Biochemist: The target is a bacterial SCP2 domain-containing protein, with this sequence: MAFKFPSDEWVKEFARQINSSKAYEESGKDWEGDWIFTVEADEAYPKTVYFFIGLYHGKVTDSAMIESEDAREAQYFMRGSFTTWRKTIEGKLDPIQGLMTRKFKLKGNLMKVLRYPRSAKELVNCVVRVPTEFPS

The starting design is a 64-residue minibinder: SLENIEFIIEGIPIYLKHRKEAIESGSEGDLAEVKVLTPILIKSAPQVLKEAIEEEFKEKFLNQ

Folding the sequences together gives this model.
Amino acid sequence: MAFKFPSDEWVKEFARQINSSKAYEESGKDWEGDWIFTVEADEAYPKTVYFFIGLYHGKVTDSAMIESEDAREAQYFMRGSFTTWRKTIEGKLDPIQGLMTRKFKLKGNLMKVLRYPRSAKELVNCVVRVPTEFPS
Amino acid sequence: SLENIEFIIEGIPIYLKHRKEAIESGSEGDLAEVKVLTPILIKSAPQVLKEAIEEEFKEKFLNQ
Repeated sequence: MAFKFPSDEWVKEFARQINSSKAYEESGKDWEGDWIFTVEADEAYPKTVYFFIGLYHGKVTDSAMIESEDAREAQYFMRGSFTTWRKTIEGKLDPIQGLMTRKFKLKGNLMKVLRYPRSAKELVNCVVRVPTEFPS
Repeated sequence: SLENIEFIIEGIPIYLKHRKEAIESGSEGDLAEVKVLTPILIKSAPQVLKEAIEEEFKEKFLNQ
């Protein structure tokens, strides 16, 4: 059964996939830092949506669709259009490559993010495993 | 575009610092991370930077 993107049940299934990944548990075992991901409205989806994902030592500590960037405290904020996020969720765009080509914008410690490219690849592997229904 | 050039200018020094640190420490984890990050930078870099990054990476990490 597919999960609608973007939705709260979608981000919770993504978190379940991360927490069942031994590869992420290993590659992210030293990571400490919570994330807010912003799915900016574009021509394909007219509403901006925010997700919170807490990441600590190879596990998701919390996941939720939230009302704004101010709803939770986080150390990392990543913004991109709905279309850019869809490409990432479909496994068609590496998120670090997206940052380097400005399809994503990061607020947070870029130096630390660039030390964890294996974790980033495994997070994409996890998100591709989420059965996802996109609007239209 | 100018945005791509700006990120590459910021990201390349960070990458070179990580690469230097990984070589100096010999950490298997750090070396593995550099091996994953390097082709990502190559895909996005202007042609001249791509060639320079690729040649040095092959010499230092692939023993080729």

How does it sit on the target?

Structural biologist: It has no reliable placement, so its contacts cannot be assigned. Every structure and binding outcome here is a prediction, with no measured affinity behind it.

Biochemist: What does L41Y do, in the binder's second helix?

Structural biologist: Leu41 has no identifiable partner, and with tyrosine, predicted binding is reduced. The pose stays uncertain. A bulky aromatic ring may fit less well than leucine, but no contacts show that.

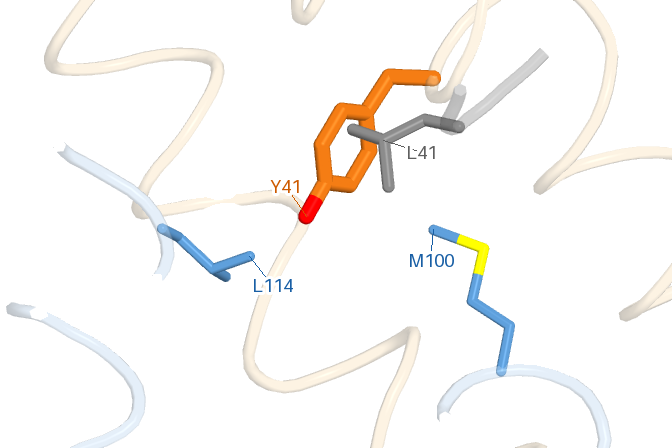
L41Y near target Met100 and Leu114, with the old side chain gray, the new one orange and target residues blue. Only one of the repeated predictions is pictured each time, with dashes for its possible hydrogen bonds; the text counts only contacts that most of the models share.

Biochemist: And H18N+L41E, one change in each helix?

Structural biologist: Neither original residue has a known contact. This variant is expected to be a weaker binder, again without a dependable pose, and the pair alone cannot tell us which change is responsible.

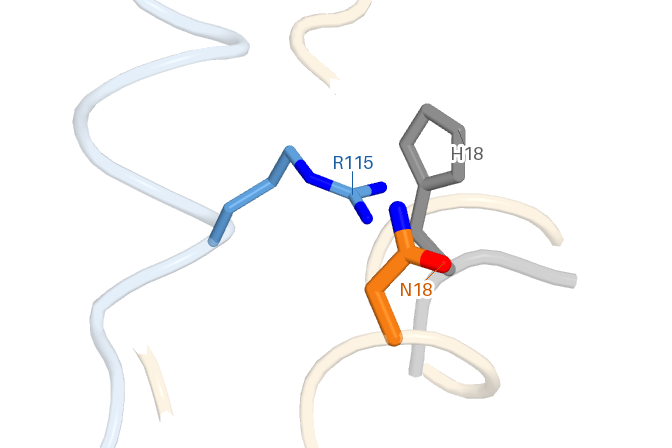
H18N near target Arg115, with the old binder overlaid on the new pose.

Biochemist: What about L41I?

Structural biologist: That replaces the unplaced leucine with its isomer, and predicted binding is essentially unchanged. The pose is still unresolved, though similar size and hydrophobicity may explain the tolerance. The starting design remains the incumbent, meaning the best so far.

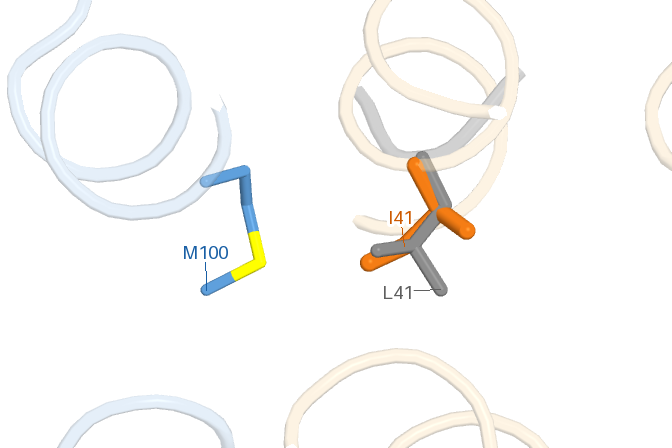
L41I beside target Met100.

Biochemist: And L41E by itself?

Structural biologist: With a charged residue in place of the same leucine, predicted binding is reduced, so this change is unfavorable even without H18N. No clear pose emerges, but the position seems to prefer an aliphatic side chain.

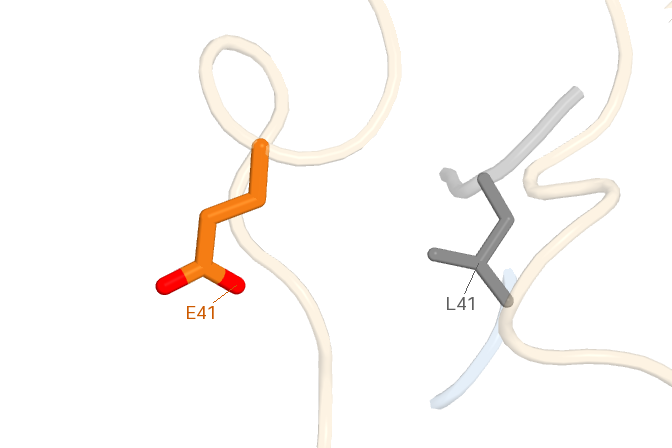
L41E, with the old binder overlaid on the new pose and no target residue close enough to draw.

Biochemist: Next door, what happens with I40R?

Structural biologist: Ile40 also lacks an assignable contact. The arginine variant is expected to bind more weakly and finds no settled position. Losing a hydrophobic side chain could matter, though that is conjecture.

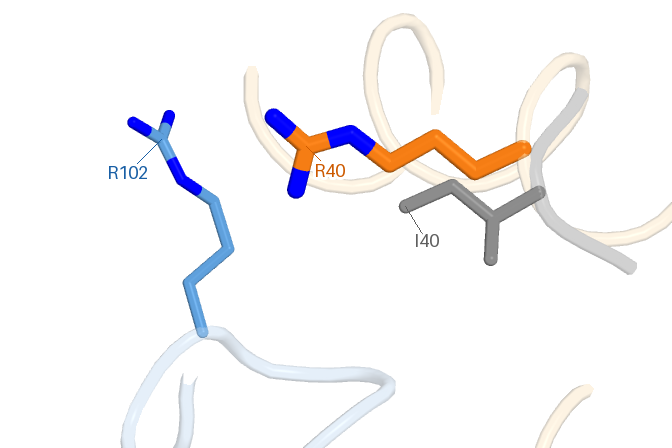
I40R near target Arg102, with the old binder overlaid on the new pose.

Biochemist: How does E33A fare, earlier in that helix?

Structural biologist: What Glu33 touches is unknown. Trimming it to alanine reduces predicted binding and leaves the placement uncertain, so simply removing the negative charge does not help.

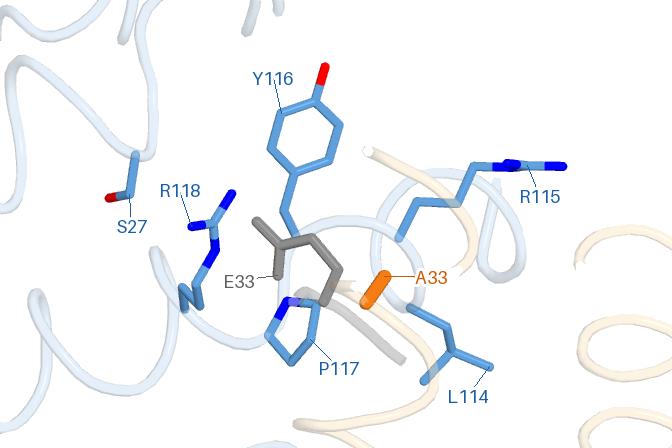
E33A among target Ser27 and Leu114 through Arg118.

Biochemist: And E33P?

Structural biologist: Replacing that glutamate with proline gives a weaker predicted binder, with no trustworthy contacts. Proline lacks a backbone amide hydrogen and may also disturb the helix.

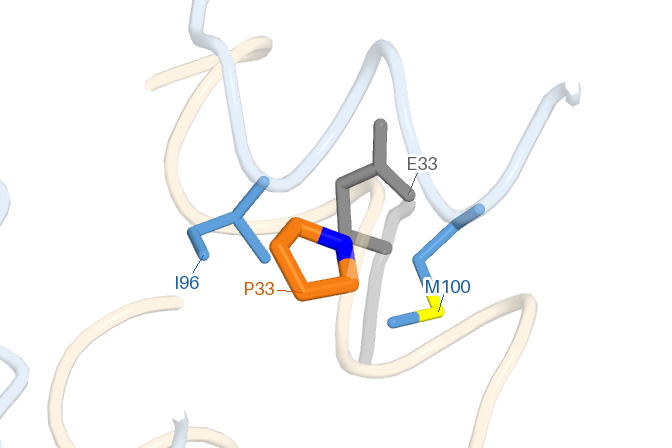
E33P near target Ile96 and Met100, with the old binder overlaid on the new pose.

Biochemist: What about E33V?

Structural biologist: Predicted binding is reduced relative to glutamate, and the pose remains undefined. Like alanine and proline, valine has no side-chain hydrogen-bonding group, which may be the shared problem.

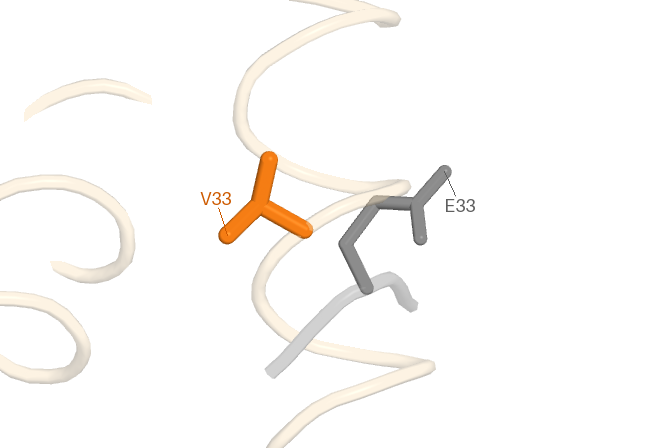
E33V, with the old binder overlaid on the new pose and no target residue within drawing range.

Biochemist: And the slightly larger E33I?

Structural biologist: It too is expected to be a weaker binder than the glutamate-bearing incumbent. There is no firm pose to inspect, but extra hydrophobic bulk does not appear to suit this position.

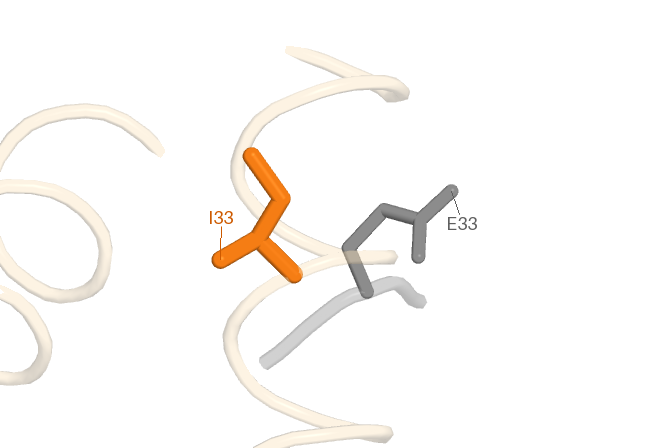
E33I, with the old binder overlaid on the new pose and no nearby target residue to show.

Biochemist: What does H18F+E33N do?

Structural biologist: Neither His18 nor Glu33 has a defined partner. With both replaced, predicted binding is improved, and this becomes the incumbent. A credible pose appears, with Phe18 against target Arg115. Asn33 rests against target Arg115, Pro117 and Arg118, hydrogen bonding to the backbone of both arginines and also to the Arg118 side chain. An amide can donate and accept hydrogen bonds, and an aromatic ring can lie along arginine, so either change, or both, could account for the gain.

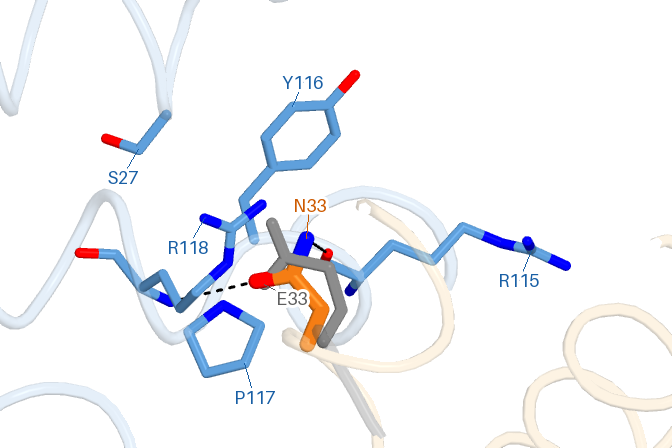
E33N among target Ser27, Arg115, Tyr116, Pro117 and Arg118.

Biochemist: On that background, how does G29K fare?

Structural biologist: Gly29, in the second helix, hydrogen bonds through its backbone to target Arg118. The lysine variant is expected to be a stronger binder and is carried forward. Lys29 instead forms a salt bridge with the target's Asp30, a loop residue, while binder Leu37 gains contact with target Pro117. The charge pair probably helps, and lysine also favors a helix more than glycine does.

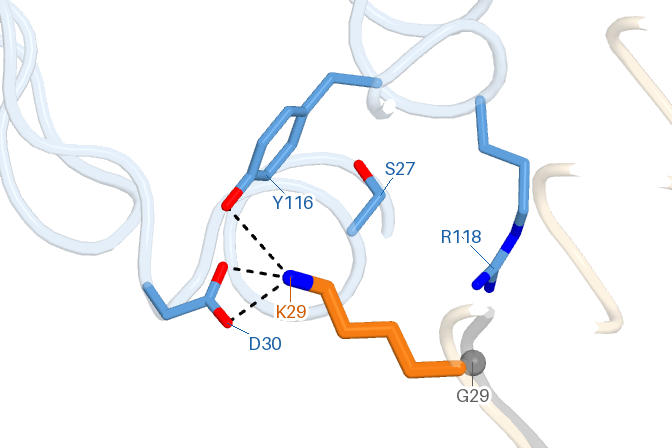
G29K with target Ser27, Asp30, Tyr116 and Arg118.

Biochemist: What about F7I+I8Y in the first helix?

Structural biologist: Phe7 lies against target Leu99, Met100, Arg102 and Leu110, and Ile8 touches Met100. Predicted binding is sharply reduced, and the defined pose is lost. Shrinking one side chain while enlarging its neighbor probably spoils the fit on this largely hydrophobic patch, although their effects cannot be separated.

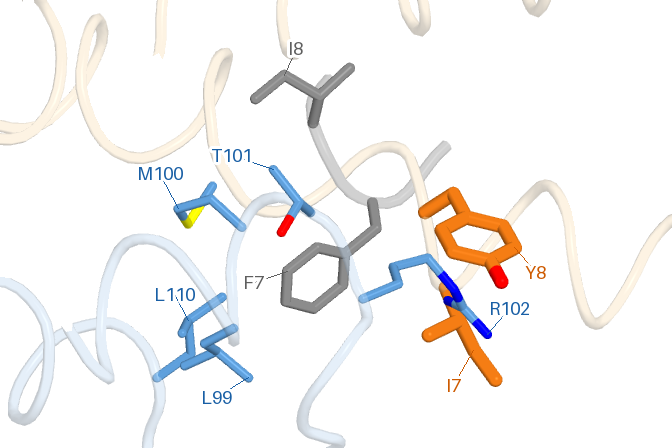
F7I+I8Y overlaid on the earlier design's pose, with target Leu99 through Arg102 and Leu110.

Biochemist: And Q47E, farther along the second helix?

Structural biologist: Gln47 only grazes target Thr101 and Lys103. Glutamate improves predicted binding, giving a new incumbent, yet makes no persistent contact itself. The pose shifts: binder Glu6 and Glu10 meet target Arg102, Glu10 through a salt bridge. Binder Asn4 leaves Arg102, and Phe7 leaves target Leu99 and Met100. A negative charge may suit this basic region, but no direct contact at position 47 explains the gain.

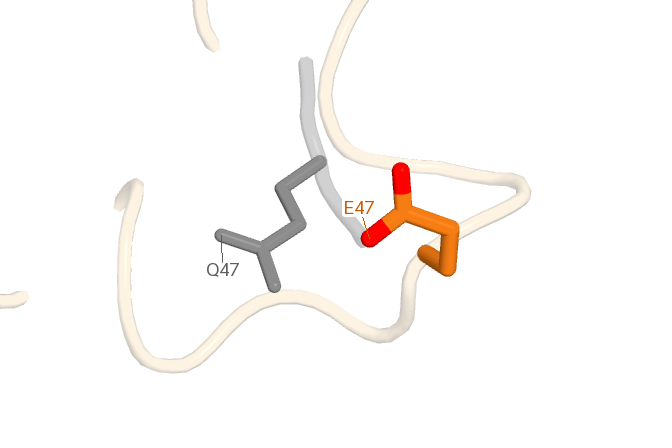
Q47E, with the old binder overlaid on the new pose and no target residue near enough to draw.

Biochemist: What happens with the charge reversal E10K?

Structural biologist: Glu10, in the first helix, leans on target Arg102 and makes that salt bridge. Even so, the variant is expected to be a stronger binder, and it takes over. Lys10 lies against target Leu110, presumably using its long hydrocarbon stem. The binder's Leu2 backbone bonds to Arg102, Glu6 contacts target Met100, and Phe7 forms a backbone hydrogen bond with Met100. Binder Gly11 and Ile14 lose Met100, and Phe18 loses target Met111. The benefit may come from this broader resettling.

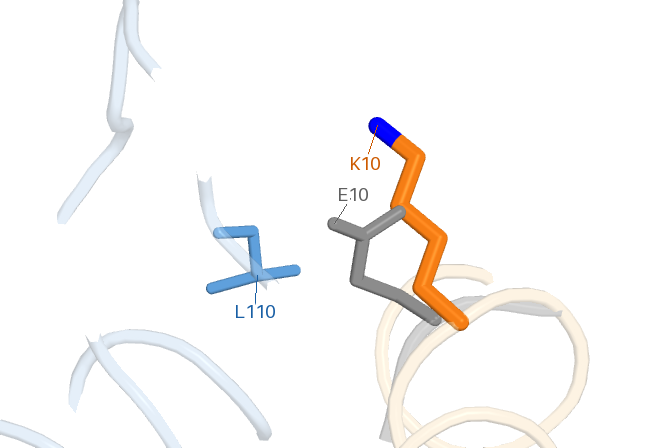
E10K beside target Leu110, with the old binder overlaid on the new pose.

Biochemist: And N4D, near the start of that helix?

Structural biologist: Asn4 has no stable target contact in the incumbent. With aspartate, predicted binding is greatly reduced. Asp4 finds no partner either, and the contacts just gained by Leu2, Glu6 and Phe7 disappear. Binder Lys10 reaches target Arg102, Phe18 regains Met111, and the binder's Asp30 pairs with target Arg115. These exchanges do not readily explain so large a drop.

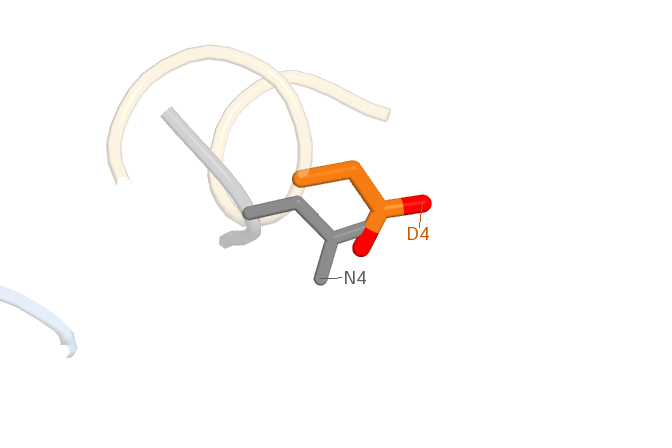
N4D, with the old binder overlaid on the new pose and no target residue in drawing range.

Biochemist: How about S44L?

Structural biologist: Ser44, in the second helix, sits against target Met100. The leucine variant is expected to be a much weaker binder, and it has no reliable pose. Although methionine is a hydrophobic partner, there may be too little room here for leucine.

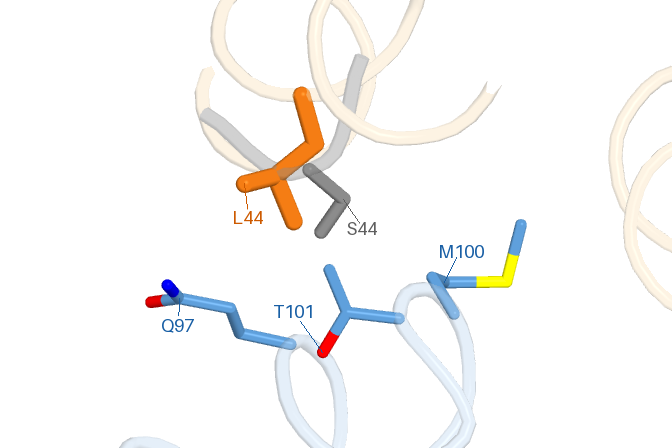
S44L with target Gln97, Met100 and Thr101.

Biochemist: What does N33S do?

Structural biologist: Asn33 currently touches target Arg115, Pro117 and Arg118 and hydrogen bonds to the Arg118 backbone. Predicted binding is strongly reduced. Ser33 keeps only Pro117, and the distant contacts recently gained by Leu2, Glu6 and Phe7 vanish. Serine is polar but probably too short to replace the amide. This isolates the value of Asn33 in the present design, while leaving Phe18's contribution unknown.

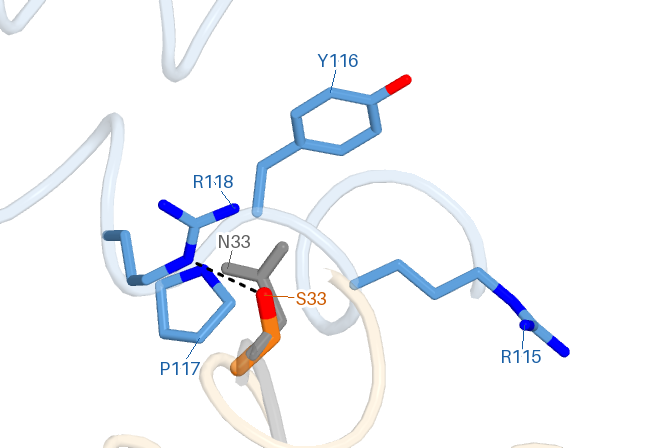
N33S with target Arg115, Tyr116, Pro117 and Arg118.

Biochemist: And P13K?

Structural biologist: Pro13 lies within the first helix and has no steady partner on the target. Predicted binding is improved, and the change is kept. Lys13 makes no lasting contact either, but binder Asn4 now meets target Arg102, and Phe7 rests on Leu99 and Arg102. Leu2 loses its bond to Arg102, and Glu6 leaves Met100 and Arg102. Removing proline may let the helix form more regularly and seat Phe7 better.

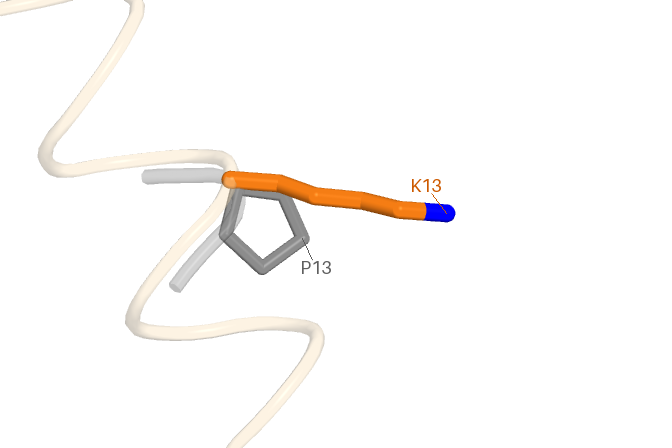
P13K, with no target residue close enough to draw.

Biochemist: What about L41A on this incumbent?

Structural biologist: Leu41 now rests on target Met100. The alanine variant is expected to be a weaker binder. Ala41 hardly reaches Met100; binder Phe7 loses Leu99 and Met100, and Ile8 also loses Met100. Ser44 gains contact with that methionine and Asn4 hydrogen bonds to target Arg102, apparently without compensating. Together with the earlier variants, this suggests that position 41 needs a medium-sized aliphatic side chain.

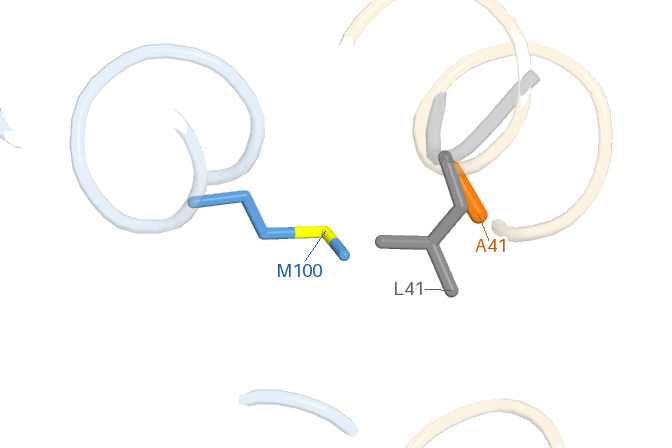
L41A beside target Met100.

Biochemist: Which design is best overall?

Structural biologist: The one carrying E10K+P13K+H18F+G29K+E33N+Q47E. Its predicted binding is greatly improved over the start, and its interface is modelled with confidence.

Its sequence is: SLENIEFIIKGIKIYLKFRKEAIESGSEKDLANVKVLTPILIKSAPEVLKEAIEEEFKEKFLNQ

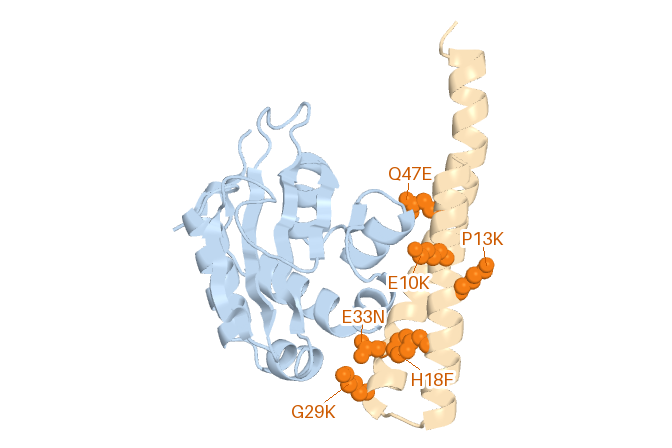
The whole final complex, with the target pale blue, the binder pale orange and side chains that differ from the start as orange spheres.

Biochemist: So what does this target want from a binder?

Structural biologist: The predictions favor two helices covering its hydrophobic surface. Binder Phe7, Ile8 and Leu41 gather around target Met100. Ile14 covers target Leu110, Met111 and Leu114, with Lys10 also on Leu110. Binder Val36 and Leu37 meet target Pro117, Ile40 meets Ile96 and Gln97, and Val48 meets Thr101.

They also favor asparagine at binder position 33, bonding to the backbone of target Arg115 and Arg118, with Phe18 alongside Arg115. Complementary charges surround this core: binder Lys29 pairs with target Asp30, binder Glu21 and Asp30 with target Arg115, and, in the final model, binder Glu47 with target Lys103. Several of these residues are never varied, so their individual importance is uncertain.

On the binder, the predictions argue against nonpolar residues or serine at 33, aspartate at 4, arginine at 40, leucine at 44 and the combined F7I+I8Y. They prefer lysine to proline at 13, and at 41 they favor a leucine-sized aliphatic side chain over tyrosine, glutamate or alanine.